Mutating a minibinder against a DinB-like protein

The target was a DinB-like domain-containing protein from Flavobacterium.

Target sequence: MNTNVQKDIVETYKKLNDTLSKFSESELNLIPYQGSWTAGQVVQHIILACSGFPELFAGNTEKTTRKPDEKIKDIDGLFLNFNIKMDAPVFLQPEKKEYSKNALNMKLLKIESELLDSASKYDLTLTCLDFQVPGFDKFTMYEWIDFALVHTQRHTHQLNNIFQYITKL

Starting binder sequence: MELSALYFFRYRRLSVLAAFLPIDDDTVLVVFSAVAKDPRTGRRRSYTGAYIVKNDEELERAFEEFIDRVEEEESRRRN

All structures and binding outcomes described here were computed rather than measured.

The first trial made S33Q in the binder's third strand, where serine rested against target F131. The predicted binding call was a gain, and the mutant became the current lead. Glutamine kept the F131 contact and added a hydrogen bond to the backbone of target Q132. Its longer reach probably brought a polar group to a partner that serine could not engage.

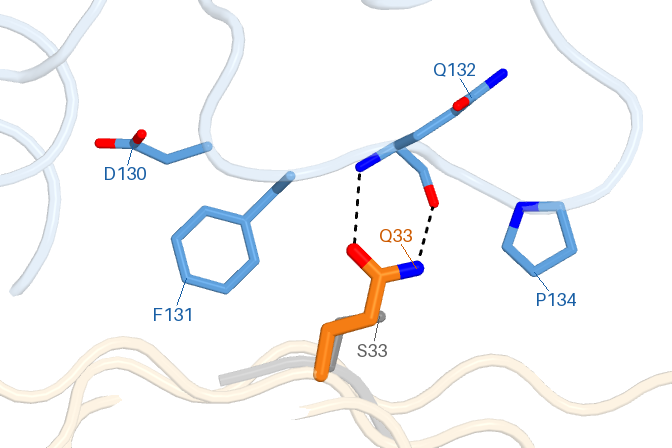
S33Q beside target D130, F131, Q132 and P134, with the old side chain gray, the new one orange and target residues blue. Throughout, dashed lines are the polar contacts of just the one model drawn; the discussion ignores those that don't recur across predictions.

Next came A19T in the binder's second strand, where alanine touched target P134. Per the prediction, the mutation appeared neutral, and it was not kept. Threonine met the same proline, so its extra atoms seemed to fit without adding anything useful.

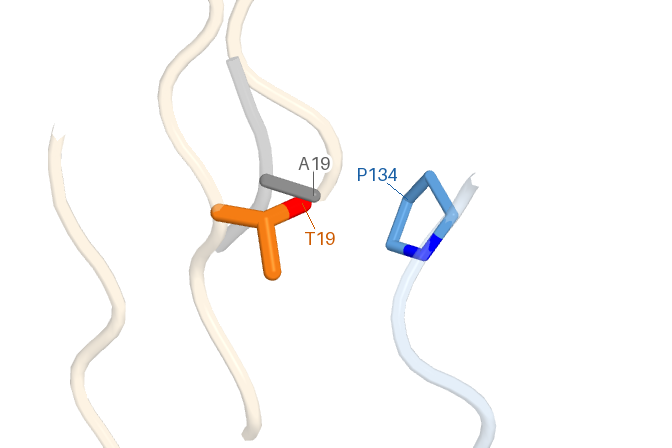
A19T beside target P134.

R44M replaced an arginine in the binder's fourth strand that touched target G59 and held target E55 through both a salt bridge and a backbone hydrogen bond. The binder was predicted to end up binding worse, so arginine stayed. Methionine lay against target A58 and G59 but could make neither polar bond, and E55 also traded its salt bridge with binder K37 for one with binder R10. The added nonpolar contact apparently did not repay the loss.

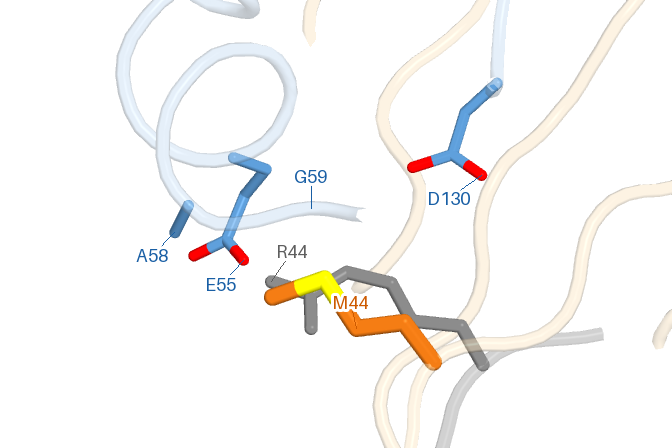
R44M with target E55, A58, G59 and D130.

E60M changed a glutamate in the binder's helix that lay against target V90. The mutant was classified as enhancing predicted affinity and became the current lead, carrying S33Q with it. Methionine reached both V90 and F91 of the target, while binder F20 gained contact with F91 and binder L59 with V90. A flexible, nonpolar side chain probably suited this greasy loop better than a charged one.

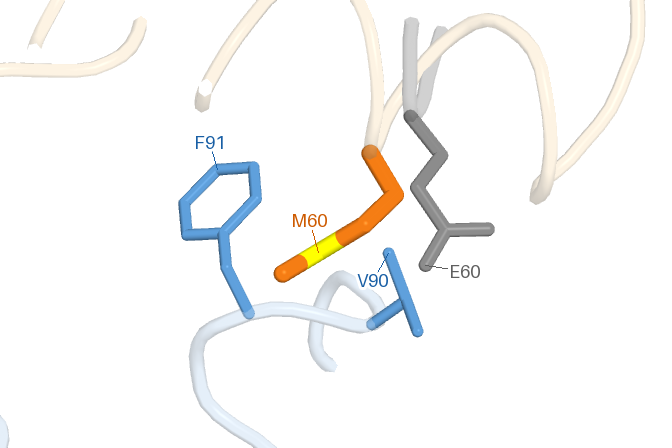
E60M with target V90 and F91.

R10Y altered the binder's first strand, where arginine sat against target S51 and G52 and its backbone hydrogen-bonded to S51. The computed call was a loss, and the current lead stood. Tyrosine touched the same two residues, but the hydrogen bond disappeared. A stiff ring may have fitted this surface less well than a flexible, charged chain.

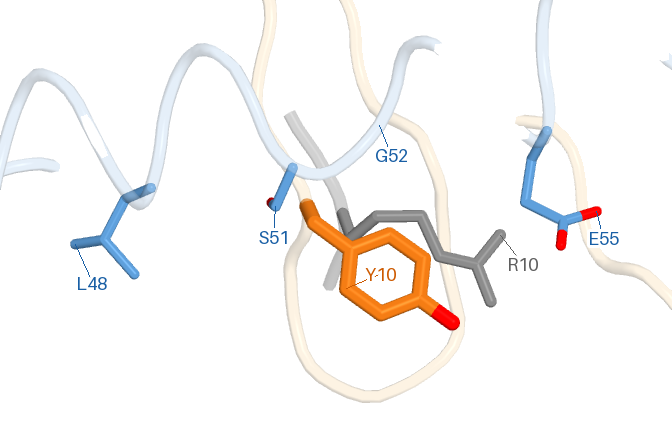
R10Y with target L48, S51, G52 and E55.

On the same binder strand, F8I replaced a phenylalanine nestled among target G52, F53, L56, F131, W144 and F147. Per the modelling, binding appeared about the same, and phenylalanine was retained. The smaller isoleucine lost L56 and F147 but kept the rest, while binder L6 picked up W144. This hydrophobic patch evidently tolerated a nonaromatic side chain.

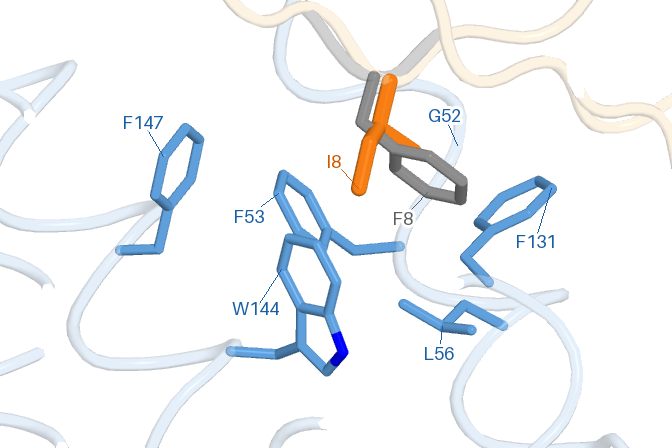
F8I among target G52, F53, L56, F131, W144 and F147.

Y7A shortened the neighboring binder residue, whose ring lay against target P89 and L92 and which hydrogen-bonded to the backbone of target D87. This binder was expected to bind worse and was dropped. Alanine only grazed L92, and binder F8 and F32 lost some contacts too. Tyrosine had likely been useful both as a broad packing surface and as a polar anchor.

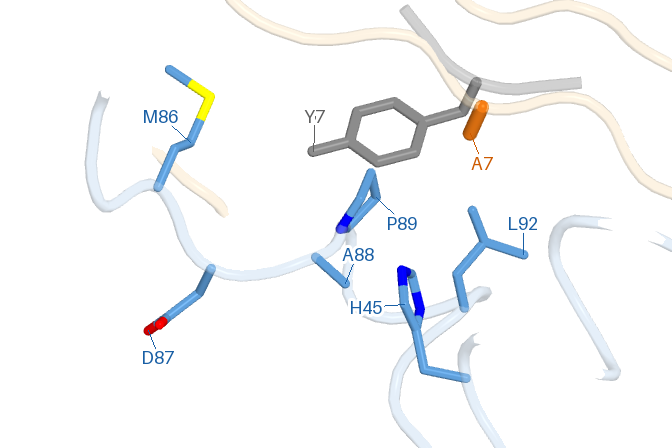
Y7A with target H45, M86, D87, A88, P89 and L92.

Q33R exchanged the binder glutamine that touched target F131 and bonded to the backbone of target Q132. The mutation was classified as strongly reducing predicted affinity, so glutamine remained. Arginine kept F131 but bonded to the backbone of target D130 instead, and binder R44 lost its hydrogen bond to target E55. The two backbone partners were apparently not interchangeable.

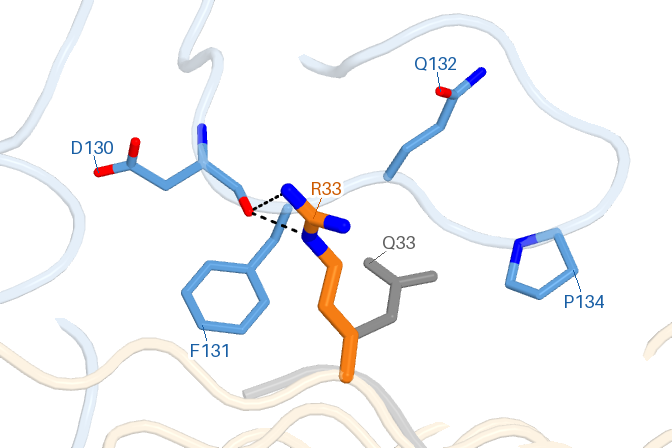
Q33R with target D130, F131, Q132 and P134.

R10H returned to the binder arginine that contacted target S51 and G52, with its backbone bonded to S51. The predicted call was a loss, and the mutation was set aside. Histidine preserved those interactions, added a second hydrogen bond to S51 and touched target E55, so its contacts did not explain the result. Like tyrosine, it gave up arginine's flexibility and dependable positive charge, which may have mattered near the acidic E55.

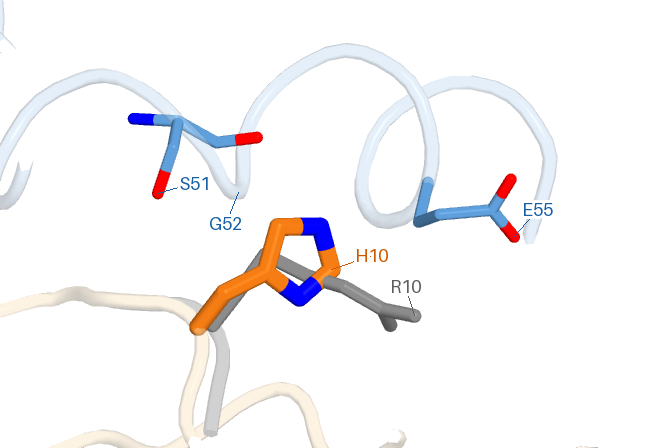
R10H with target S51, G52 and E55.

F32Y added a hydroxyl to a phenylalanine in the binder's third strand that leaned on target F91. Per the prediction, it appeared to compromise binding and was not adopted. Tyrosine scarcely reached F91, and binder A18 and F20 lost touch with that ring as well. The polar group probably unsettled the hydrophobic cluster around it.

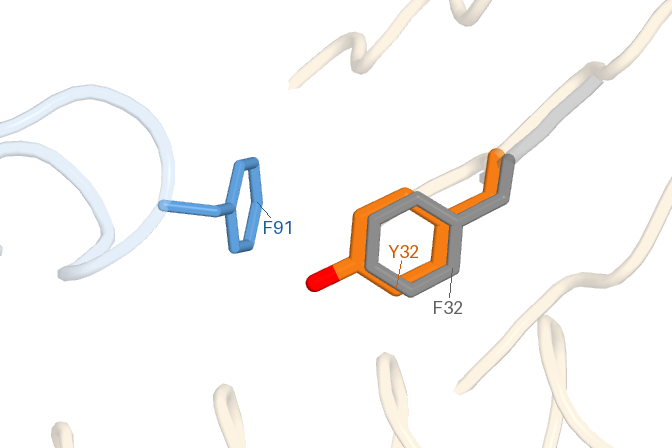
F32Y beside target F91.

A19I placed isoleucine where the binder's alanine met target P134. The binder ended up with far worse predicted binding, and alanine stayed. Isoleucine still touched P134, while binder F8 lost target F147, a modest change for so large a drop. Since threonine had been tolerated, the bulkier isoleucine may have exceeded the available room.

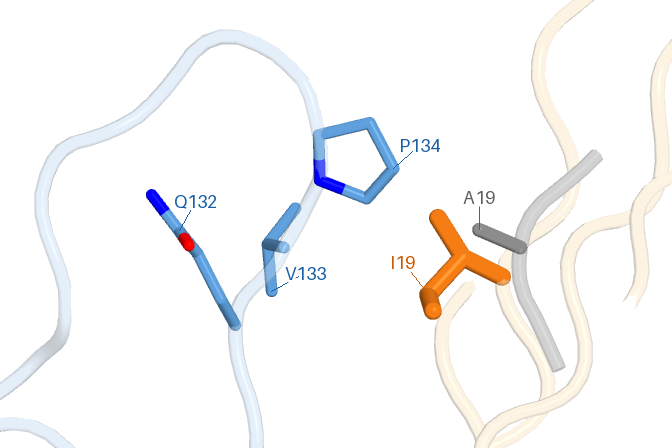
A19I with target Q132, V133 and P134.

Q33V put a short, branched side chain in place of the binder glutamine that engaged target F131 and the Q132 backbone. Its computed classification was strongly affinity-reducing, leaving the current lead unchanged. Valine retained F131, but its side chain could not hydrogen-bond, and the bond from binder R44 to the target E55 backbone vanished too. Nonpolar contact alone seemed insufficient here.

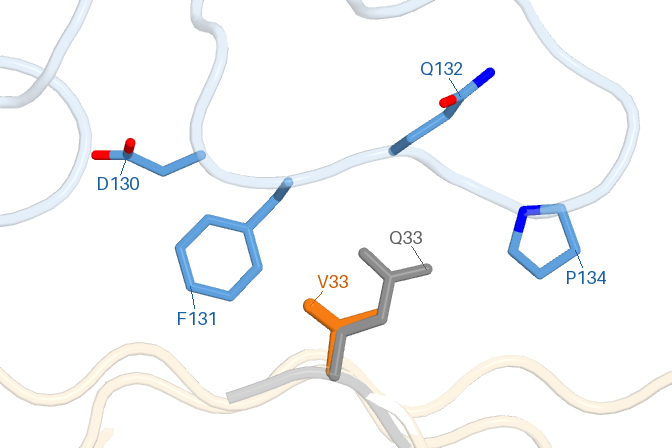
Q33V with target D130, F131, Q132 and P134.

Q33W tried a large aromatic ring in place of the same glutamine, with its F131 contact and Q132 hydrogen bond on the target. The predicted call was a large loss, and it was discarded. Tryptophan touched both residues without forming the bond, and binder R44 again lost its hydrogen bond to target E55. Of the residues tried here, only glutamine seemed to have the length and polar geometry to bond with Q132.

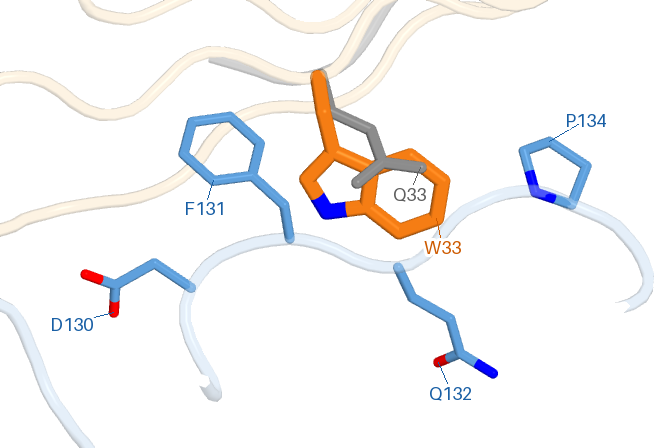
Q33W with target D130, F131, Q132 and P134.

M60Q swapped out the binder methionine that covered target V90 and F91. Per the modelling, it appeared to compromise binding severely, so methionine was kept. Glutamine reached only V90, as glutamate had, and binder F20 lost F91. Because glutamine is uncharged and similar in length, methionine's advantage probably came from its nonpolar character and not simply from removing a charge.

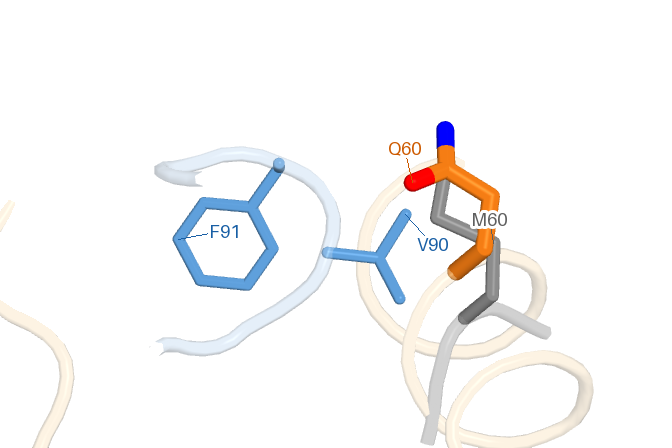
M60Q with target V90 and F91.

L59M changed the adjacent leucine in the binder's helix, which touched target P89, V90 and F91. The binder was predicted to bind about as well as before, and leucine remained. Methionine gave up P89 but held the other two, suggesting that either hydrophobic side chain could serve.

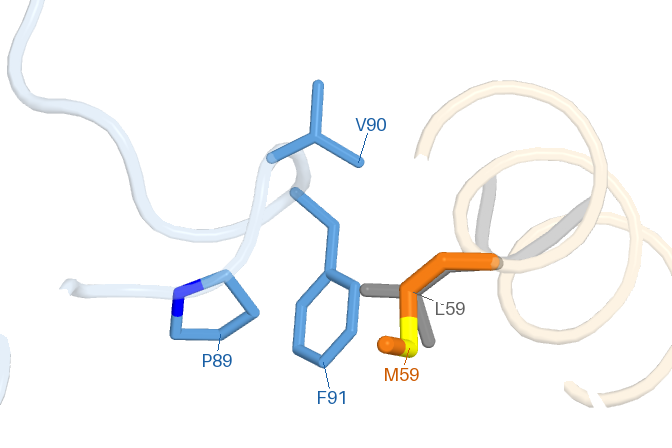
L59M with target P89, V90 and F91.

S15L altered a serine in the binder's second strand whose only target contact was F131. The mutant was classified as enhancing predicted affinity and became the current lead. Leucine spanned target G52, E55, L56 and F131, probably filling space that serine had left between a target helix and loop. Nearby, binder R10 left target S51 and G52 and took over the salt bridge to E55 from binder K37.

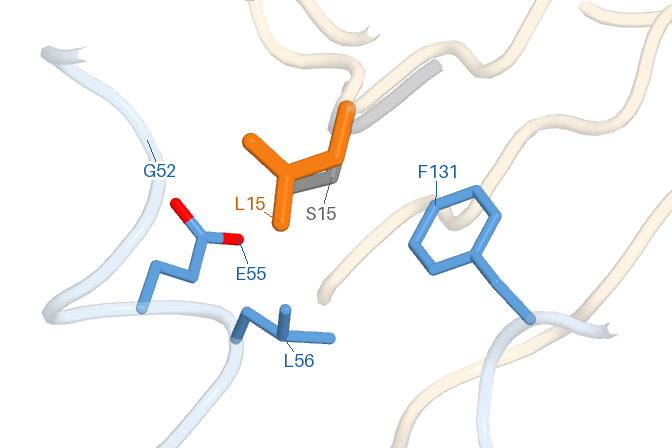
S15L with target G52, E55, L56 and F131.

L3F enlarged a leucine in the loop at the binder's N-terminus, which rested on target L78. The computed call was a loss, so leucine stayed. Phenylalanine found no lasting contact with the target, and binder L17 lost target W144. The rigid ring may have been unable to settle where leucine had.

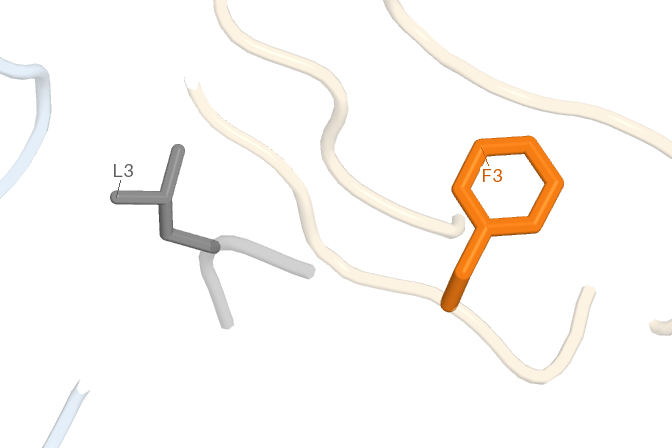
L3F, with the old binder laid onto the new pose and no target residue close enough to draw.

E2R reversed the charge of a glutamate in the same binder loop that had no stable contact with the target. Per the prediction, it appeared neutral and was not carried forward. Arginine found no partner either, so charge probably mattered little at this position.

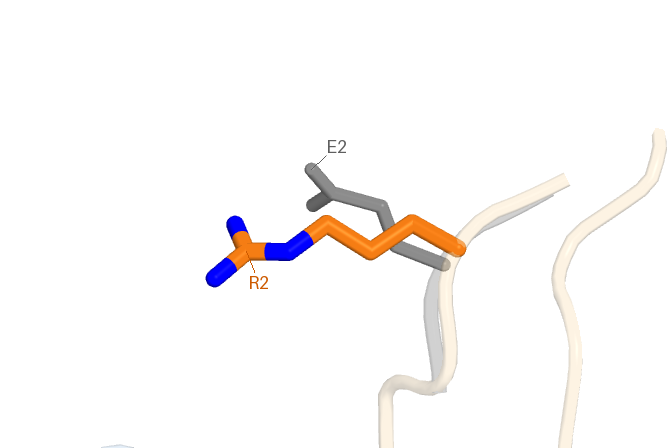
E2R, with no target residue close enough to draw.

The best design overall combined S15L, S33Q and E60M. It was predicted to bind far better than the starting binder, and its interface was modelled with confidence.

Final binder sequence: MELSALYFFRYRRLLVLAAFLPIDDDTVLVVFQAVAKDPRTGRRRSYTGAYIVKNDEELMRAFEEFIDRVEEEESRRRN

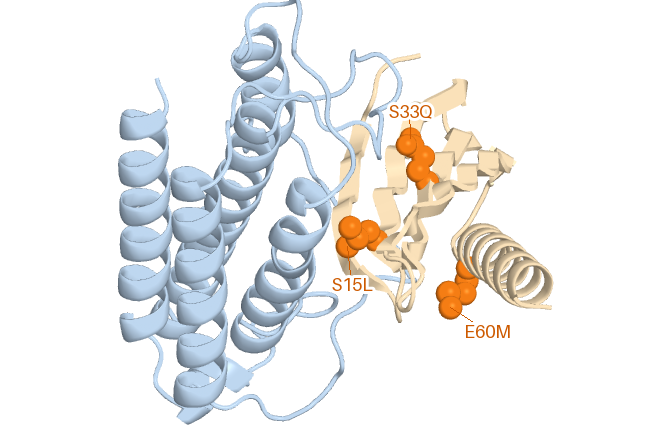
The final complex, with the target pale blue, the binder pale orange and the side chains that differ from the start shown as orange spheres.

The predictions favored hydrophobic cover over two regions of this target. For the loop from P89 to L92, that meant methionine at binder position 60, leucine or methionine at 59, phenylalanine at 32, and tyrosine at 7, which also bonded to the target D87 backbone. For the surface around target G52, L56 and F131, it meant leucine at binder position 15 and phenylalanine or isoleucine at 8. At the edge, leucine at binder position 3 suited target L78.

The favored polar residues were specific: glutamine at binder position 33 for the target Q132 backbone, and arginines at 10 and 44 near target E55. The predictions argued against arginine, valine or tryptophan at 33, rings at 3 or 10, and trimming Y7 to alanine. They also argued against extra polarity at binder positions 32 and 60 beside target F91, and against a side chain as bulky as isoleucine at binder position 19, facing target P134.